# Tuning an antibody against an Amycolatopsis glyoxalase

The surface this antibody Fv covers on the glyoxalase from Amycolatopsis spans a helix, neighbouring strands and the loops around them. It mixes acidic side chains and arginines with nonpolar patches. All structures and binding effects described here come from modelling, and none has been tested experimentally.

Target sequence: MFLNSLDHYNIETDNLGSTVSFYRDVLGMTLGDRPALEVKGAWLCIAGHAVVHVNEVGENRVARTGPIDHVAFEAQDFEGLCRRLDELRIPYDTVDSRPRLPLRQVYVFDPNLIRLELNFRGD

Starting Fv: VH: EVQLQESGPGLVKPGGSLSLSCAASGFTFSNNLMSWVRQTPERGLEWVAYISLTGAAYYAPSTVKGRFTVSRDNAKNTLYLQMNSLTSEDTAVYYCAAKGSTLPGILVYWGQGTLVTVSS VL: DIQMTQSPASLSASVGDRVTITCRASENVRYFVAWYQQKPGKSPKLLVYNANNLQEGVPSRFSGSGSGTDFSLTISSLQPEDFATYYCQHYMLPPRTFGSGTKLEIK

Here is the predicted structure of the unmutated complex.
């Protein structure tokens, strides 16, 4: 086996502050210990692992990920997350595949219009 | 089968208020985002608002914001639209609409529409 | 807000014709565009979602195409029952605006 796991994805943004605030304050990630690099940025962590890397760039990028439609996270507490998005006035959509699949999903865009899928697998 | 039924037609004078309701059946209402859309011959279809599962509302441009309030009662499977400070420009057919449960964002189910007339 | 510019406003065509209606978004909406058909006195009916997916039960003569900002709805062989008004809509972010509509009249 050559690969072990998905390590991270990288965002290049002209809006570092909003990007960090979204992943930290809305999704509950923590700031990581980013090494000194030539480009301003931040690392956002889940359980001590930096799963999202952010670099600040000086110009607008096309706010699309090419063939990558979305990035997905395992998540918990569907009702709590929807309530938090509502309180923060962040628009989202839902999909409910029950009872066929024990799965509900939330779709939300980050400040860079990266589409995120949050997967809630119930018992 | 999914059914959406708006409250009956309304006639109101300018400056007045009107409350619309939409009774829903045939799907899990509490898991569905709900929308109001209105229509006039000169402006066509205009999105008015939608409301999240927990009651957070999103409104069309400022012409309706502050005057209209969307709400929902998940126990009664009912969507509401409170319209205040009405003008003749609010005369339209109002539709209740819902997305499909397995597709985000798309209006699959529509009510029959109810006419709201704002006239002296 | 993202505006949807729809053209033409009206169109006359004969049974059997190929008809194309266009819609342009003021900002990139990826593939988050739907097309609706509305016959007089009826509620709108979803035809196409995600730019090019036909809704169940929609005849195969209908097709959608486009991505980003430029979208179209094509009817490959016009039928008498296709007399209607057609609307595009984006659903990327609120407000989820509609195009102004295209009235299709059969000669």
């Amino acid at each position: 086996m050559f690969l072990n796991s998905l390590d991270h994805y990288n965002i290049e943004t002209d809006n570092l502050g909003s990007t960090v605030s979204f992943y930290r304050d809305v999704l509950g990630m923590t700031l990581g210990d980013r090494p000194a690099l030539e480009v301003k940025g931040a690392w956002l962590c889940i359980a001590g692992h930096a799963v999202v890397h952010v670099n600040e760039v000086g110009e607008n990028r096309v706010a699309r990920t090419g063939p990558i439609d979305h990035v997905a996270f395992e998540a918990q507490d569907f009702e709590g997350l929807c309530r938090r998005l509502d309180e923060l006035r962040i628009p989202y959509d839902t999909v409910d595949s029950r009872p066929r699949l024990p799965l509900r999903q939330v779709y939300v865009f980050d400040p860079n219009l990266i589409r995120l899928e949050l997967n809630f697998r119930g018992d | 089968e999914v059914q959406l039924q708006e409250s009956g037609p309304g006639l109101v004078k300018p400056g007045g208020s009107l409350s619309l309701s939409c009774a829903a059946s045939g799907f899990t209402f509490s898991n569905n985002l709900m929308s109001w859309v209105r229509q006039t011959p000169e402006r066509g279809l205009e999105w008015v608002a939608y409301i999240s599962l927990t009651g957070a509302a999103y409104y069309a441009p400022s012409t309706v914001k502050g005057r209209f309030t969307v709400s929902r009662d998940n126990a009664k499977n009912t969507l509401y639209l409170q319209m205040n400070s009405l003008t003749s420009e609010d005369t339209a057919v109002y539709y209740c609409a819902a997305k499909g449960s397995t597709l985000p964002g798309i209006l699959v189910y529509w009510g029959q529409g109810t006419l709201v007339t704002v006239s002296s | 807000d993202i505006q949807m510019t729809q053209s033409p406003a009206s169109l006359s065509a004969s049974v059997g014709d190929r008809v194309t209606i266009t819609c342009r978004a003021s900002e990139n909406v990826r593939y988050f565009v739907a097309w609706y058909q509305q016959k007089p006195g009826k509620s709108p009916k979803l035809l196409v979602y995600n730019a090019n997916n036909l809704q169940e039960g929609v005849p195969s003569r209908f097709s959608g195409s486009g991505s980003g900002t430029d979208f179209s709805l094509t009817i490959s062989s016009l039928q008498p029952e296709d007399f209607a008004t057609y609307y595009c809509q984006h659903y990327m972010l609120p407000p989820r605006t509609f195009g102004s509509g295209t009235k299709l009249e059969i000669k």

H: and L: mark the antibody's heavy and light chains, and residues without a prefix belong to the target. Numbering runs sequentially along each chain, without an antibody numbering scheme. Each round modifies the reference, the best design so far, and is compared with it.

## Round 1

What does H:S52Y do in CDR-H2, where H:Ser52 hydrogen-bonds to Asp86 and lies against Tyr92?

Prediction: The modelled interface deteriorates sharply, and the change is dropped. No reliable binding pose emerges. A tyrosine ring probably cannot fit where serine's small hydroxyl reaches Asp86.

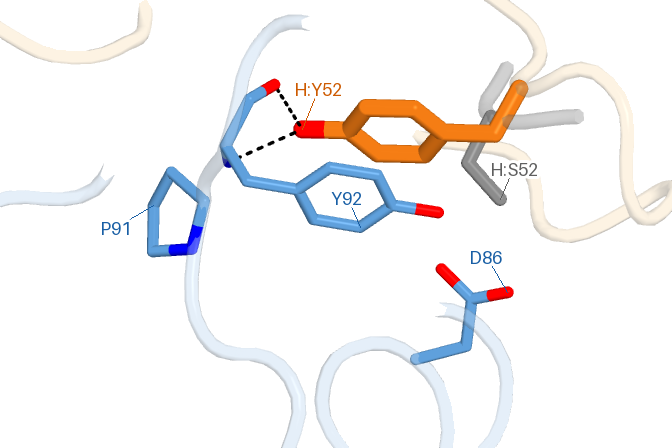
H:S52Y beside Asp86, Pro91 and Tyr92, with the old side chain gray, the new one orange and target residues blue. Dashes in these pictures mark polar contacts in a single prediction; the text goes by what most predictions agree on, which may be fewer bonds.

## Round 2

In CDR-L3, L:Leu93 only grazes Pro91, Phe109 and Leu113. How does L:L93F compare?

Prediction: It scores level with the reference and is not kept. The ring rests on Phe109 and Leu113, and H:Asn31 gains a backbone hydrogen bond to Thr94. The contacts do not explain why no benefit follows.

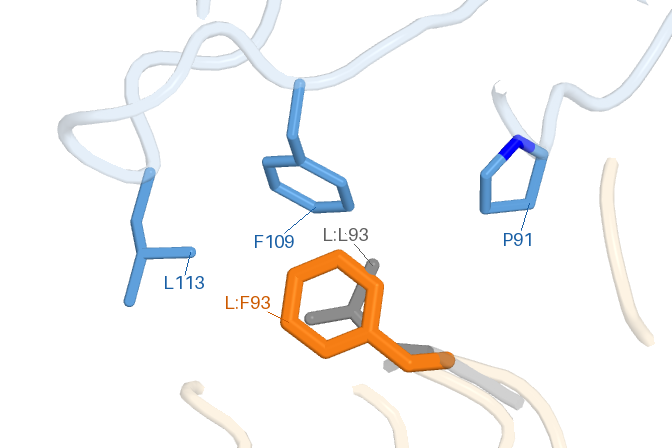
L:L93F with Pro91, Phe109 and Leu113.

## Round 3

H:Thr54 in CDR-H2 also hydrogen-bonds to Asp86. What follows from H:T54R?

Prediction: Modelled binding holds steady, and threonine stays. Arginine gives up the bond and lies against Arg83, so added packing may offset the lost bond and the repulsion between like charges.

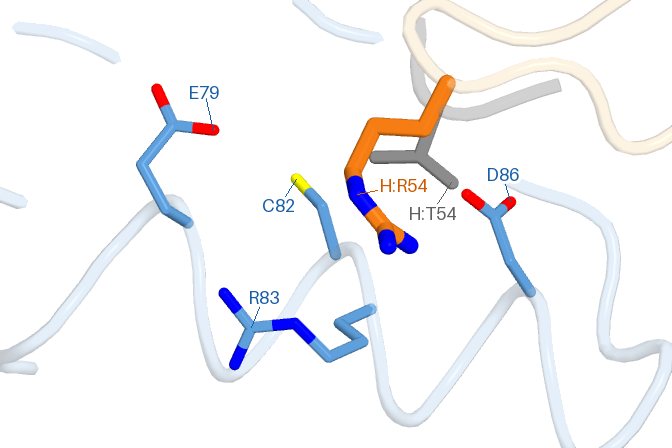
H:T54R near Glu79, Cys82, Arg83 and Asp86.

## Round 4

How does L:M92Y fare in CDR-L3, where L:Met92 contacts Phe109 and Leu113?

Prediction: The variant scores about the same and is set aside. Tyrosine keeps only Phe109, while neighbouring L:Leu93 settles against Phe109 and Leu113. The loop seems to cover the same greasy patch in another way.

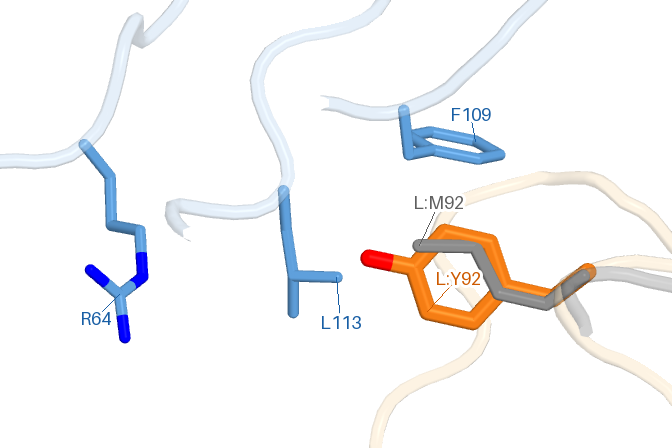
L:M92Y with Arg64, Phe109 and Leu113.

## Round 5

L:Asn28 in CDR-L1 has no lasting target contact, and L:Leu93 merely brushes Pro91, Phe109 and Leu113. What does L:N28D/L:L93Y do?

Prediction: The modelled interface is essentially unchanged, so neither change is retained. L:Asp28 lies against Arg64 and forms a salt bridge, while L:Tyr93 finds no steady partner. An exposed salt bridge may earn little because water competes for both charges, though the two effects cannot be separated.

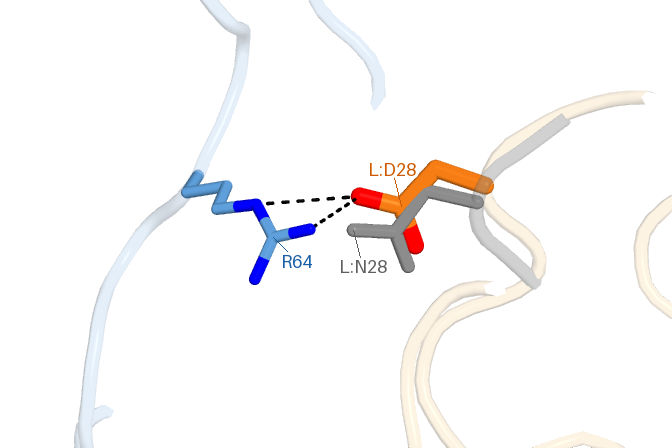
L:N28D beside Arg64.

## Round 6

The backbone of H:Ala57 in CDR-H2 hydrogen-bonds to Arg89. What happens when H:A57G removes its methyl group?

Prediction: The modelled interface improves, and this design becomes the reference. Glycine hardly meets Arg89, but H:Thr54 now touches Cys82 and H:Tyr58 hydrogen-bonds to Asp86. Glycine allows more backbone angles, which may let the loop sit better against the helix.

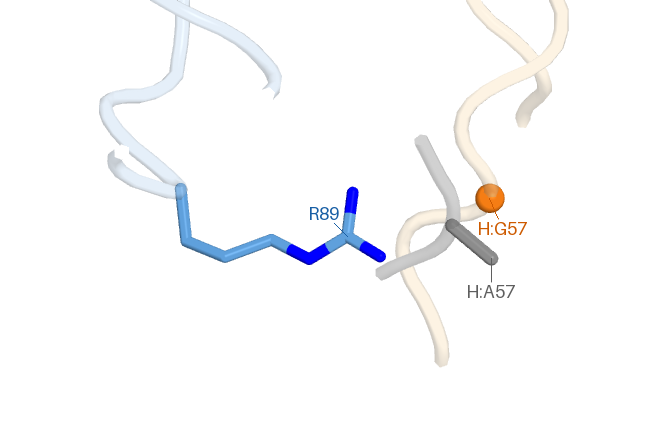
H:A57G next to Arg89.

## Round 7

H:Leu33 in CDR-H1 now makes only glancing contact with Asp93. What is the effect of H:L33F?

Prediction: The change is predicted to boost binding and joins H:A57G in the reference. Phenylalanine lies against Tyr92 and Thr94, and H:Tyr58 gains a hydrogen bond to the Ile90 backbone. The broad ring probably fills space that leucine left open.

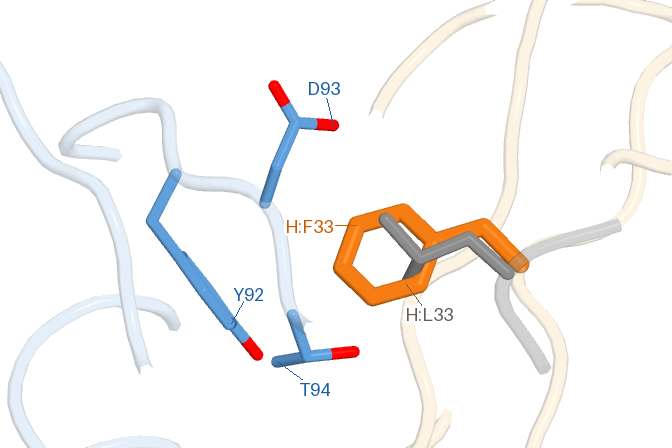
H:L33F with Tyr92, Asp93 and Thr94.

## Round 8

In CDR-L3, L:Leu93 now rests on Phe109 and L:Pro94 on Pro91. How does L:L93I/L:P94R compare?

Prediction: The pair scores below the reference and is discarded. L:Arg94 keeps the Pro91 contact and forms a salt bridge with Asp93, while L:Ile93 only skims Leu113. H:Pro104 picks up Tyr107, but H:Tyr58 loses Pro91 and its bond to Ile90. Disturbed packing may outweigh the new charge pair, though neither change can be blamed alone.

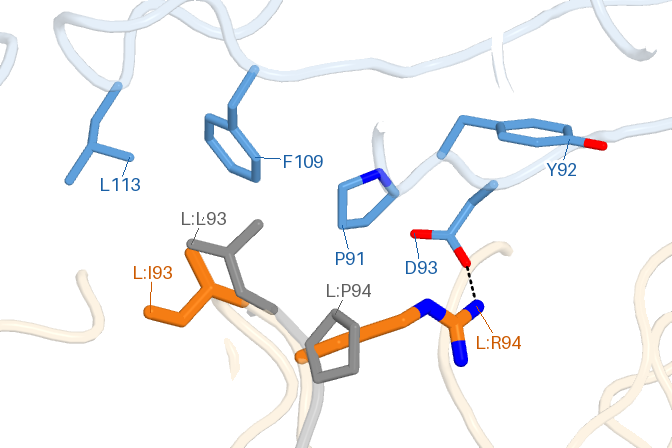
L:L93I/L:P94R with Pro91, Tyr92, Asp93, Phe109 and Leu113.

## Round 9

H:Ser52 still hydrogen-bonds to Asp86. What does H:S52D bring?

Prediction: It is expected to diminish binding severely, and serine stays. The model cannot place the variant with confidence. Aspartate would set one negative charge beside another. Taken with the tyrosine result, this suggests a site that needs a small, neutral hydrogen-bond donor.

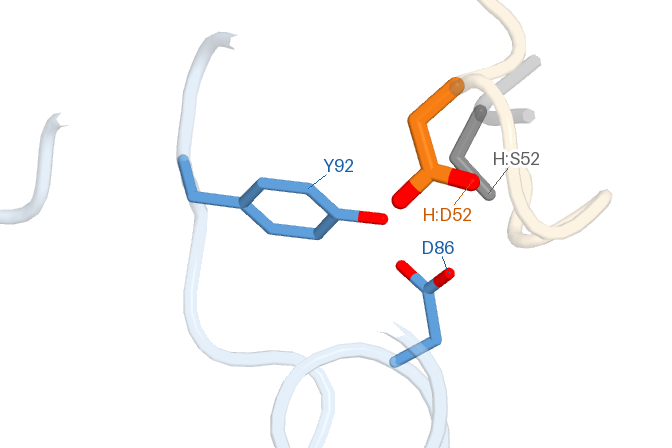
H:S52D, laid onto the earlier design's pose, with Asp86 and Tyr92.

## Round 10

H:Tyr58 in CDR-H2 lies across Arg89 and Pro91 and hydrogen-bonds to Asp86 and the Ile90 backbone. What comes of H:Y58G?

Prediction: The modelled interface deteriorates, and the reference stands. Glycine makes no lasting contact, so the likely cost is losing the ring that covered this target loop.

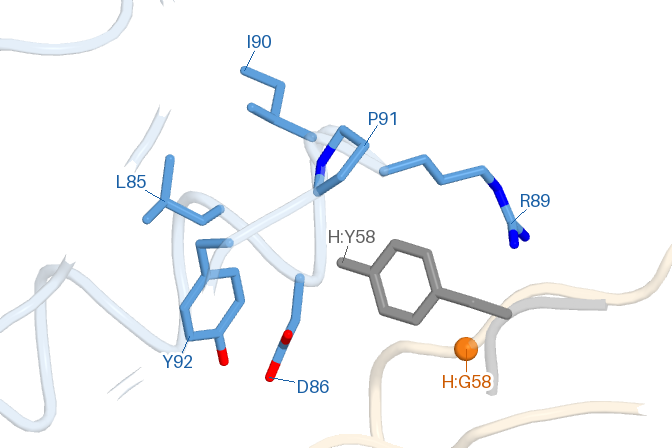
H:Y58G with Leu85, Asp86, Arg89, Ile90, Pro91 and Tyr92.

## Round 11

H:Leu53 in CDR-H2 contacts Phe78 and Thr94, while L:Phe32 in CDR-L1 contacts Phe109 and Arg115. How does H:L53K/L:F32P fare?

Prediction: It scores far below the reference and is abandoned. H:Lys53 forms a salt bridge with Glu79 in place of leucine's packing, and L:Pro32 has no steady partner. H:Pro104 gains Tyr107, but H:Asn31 loses Asp96, H:Phe33 loses Thr94 and H:Thr54 loses Cys82. Stripping nonpolar contacts from both chains probably loosens the fit, although each change's share is unknown.

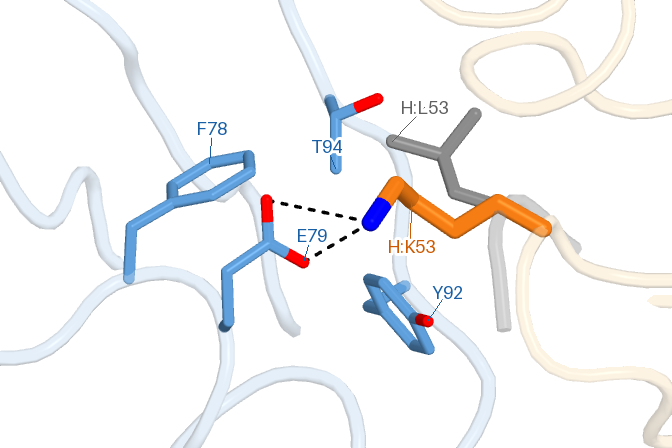
H:L53K with Phe78, Glu79, Tyr92 and Thr94.

## Round 12

H:Asn31 in CDR-H1 hydrogen-bonds to Asp96. What does H:N31S do there?

Prediction: Computed binding is about the same, and asparagine remains. Serine keeps the bond and nestles against Asp96, while H:Tyr58 loses its bond to Ile90. Either small polar side chain appears adequate.

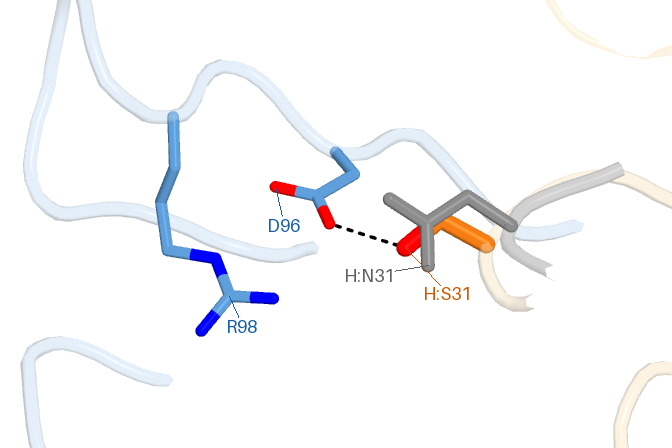
H:N31S near Asp96 and Arg98.

## Round 13

How does H:Y58W compare with the tyrosine, which covers Arg89 and Pro91 and bonds to Asp86 and the Ile90 backbone?

Prediction: The two score alike, so the reference is unchanged. Tryptophan lacks those bonds but spreads over Arg89, Ile90 and Pro91. The H:Gly57 backbone now bonds to Arg89, and H:Thr54 leaves Cys82. Broader packing seems to compensate for the missing hydroxyl.

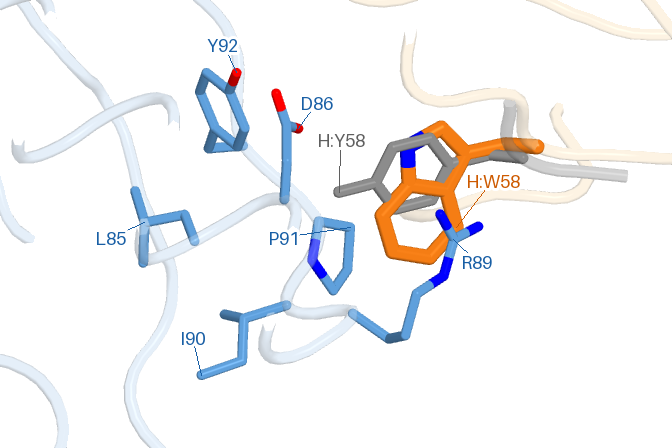
H:Y58W with Leu85, Asp86, Arg89, Ile90, Pro91 and Tyr92.

## Round 14

H:Tyr58 retains those contacts, and H:Lys99 in CDR-H3 hydrogen-bonds to the Thr94 backbone. What follows from H:Y58L/H:K99R?

Prediction: The pair is predicted to diminish binding greatly and is dropped. No dependable pose is found. Leucine lacks a flat aromatic face, and arginine's bulkier tip may not fit where lysine does. Even glycine at H:58 left a pose, which casts suspicion on H:K99R without isolating it.

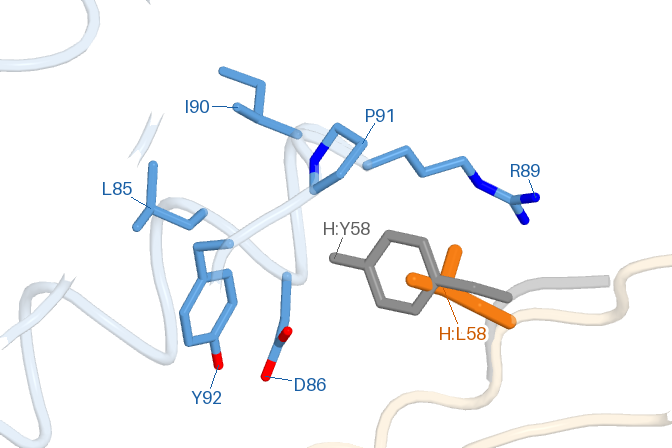
H:Y58L with Leu85, Asp86, Arg89, Ile90, Pro91 and Tyr92.

## Round 15

H:Tyr58 spans Asp86 and the Arg89–Pro91 loop, and L:Asn28 now touches Arg64. What does H:Y58W/L:N28Y do?

Prediction: The pair scores above the reference, and both changes are kept. H:Trp58 covers Arg89, Ile90 and Pro91, and L:Tyr28 rests on Ala63. Again H:Gly57 bonds to Arg89 and H:Thr54 leaves Cys82, while L:Arg30 takes over the Phe109 contact from L:Phe32. Since H:Y58W alone was neutral, the gain plausibly comes from L:Tyr28 extending the interface, by itself or together with the tryptophan.

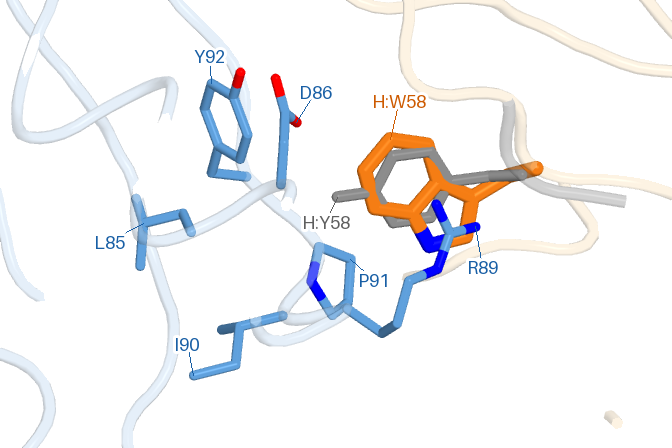
H:Y58W in the paired variant, with Leu85, Asp86, Arg89, Ile90, Pro91 and Tyr92.

## What this target wants from a binder

The best design carries H:L33F/H:A57G/H:Y58W/L:N28Y. It scores far above the starting Fv, and its interface is modelled with confidence.

Final Fv: VH: EVQLQESGPGLVKPGGSLSLSCAASGFTFSNNFMSWVRQTPERGLEWVAYISLTGAGWYAPSTVKGRFTVSRDNAKNTLYLQMNSLTSEDTAVYYCAAKGSTLPGILVYWGQGTLVTVSS VL: DIQMTQSPASLSASVGDRVTITCRASEYVRYFVAWYQQKPGKSPKLLVYNANNLQEGVPSRFSGSGSGTDFSLTISSLQPEDFATYYCQHYMLPPRTFGSGTKLEIK

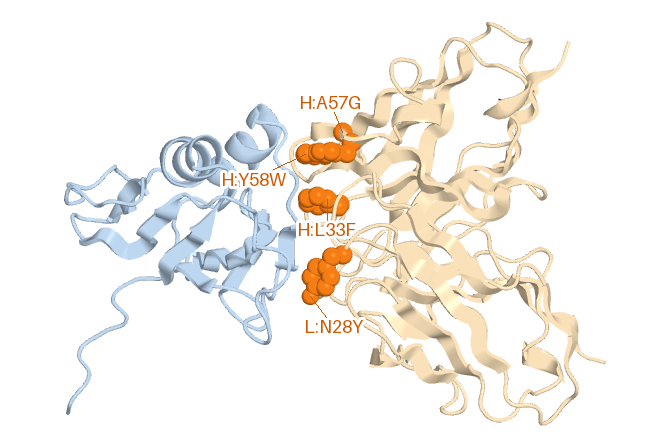
The final complex, with the target pale blue, the binder pale orange and the side chains that differ from the start as orange spheres.

The predictions favor aromatic rings against the target's loops and strand: phenylalanine at H:33 on Tyr92 and Thr94, tyrosine or tryptophan at H:58 over Arg89–Pro91, and, alongside that tryptophan, tyrosine at L:28 on Ala63. Along the helix they favor serine at H:52 facing Asp86 and flexible glycine at H:57. Either asparagine or serine at H:31 serves Asp96.

The models also support keeping H:Leu53 on Phe78, L:Phe32 on Arg115, L:Pro94 on Pro91 and H:Lys99 at the Thr94 backbone, though these were altered only in pairs. Other contacts persist but were never varied: H:Ser101 with Asp96, H:Pro104 with Asp93 and Val95, L:Arg30 and L:Tyr31 with Asp69, and L:Arg96 with Asp93.

The predictions argue against bulk or negative charge at H:52, removing the ring at H:58, and trading nonpolar packing for charge. No variant with a new salt bridge scored above its reference, and neither did those placing rings at L:92 or L:93 beside Phe109 and Leu113.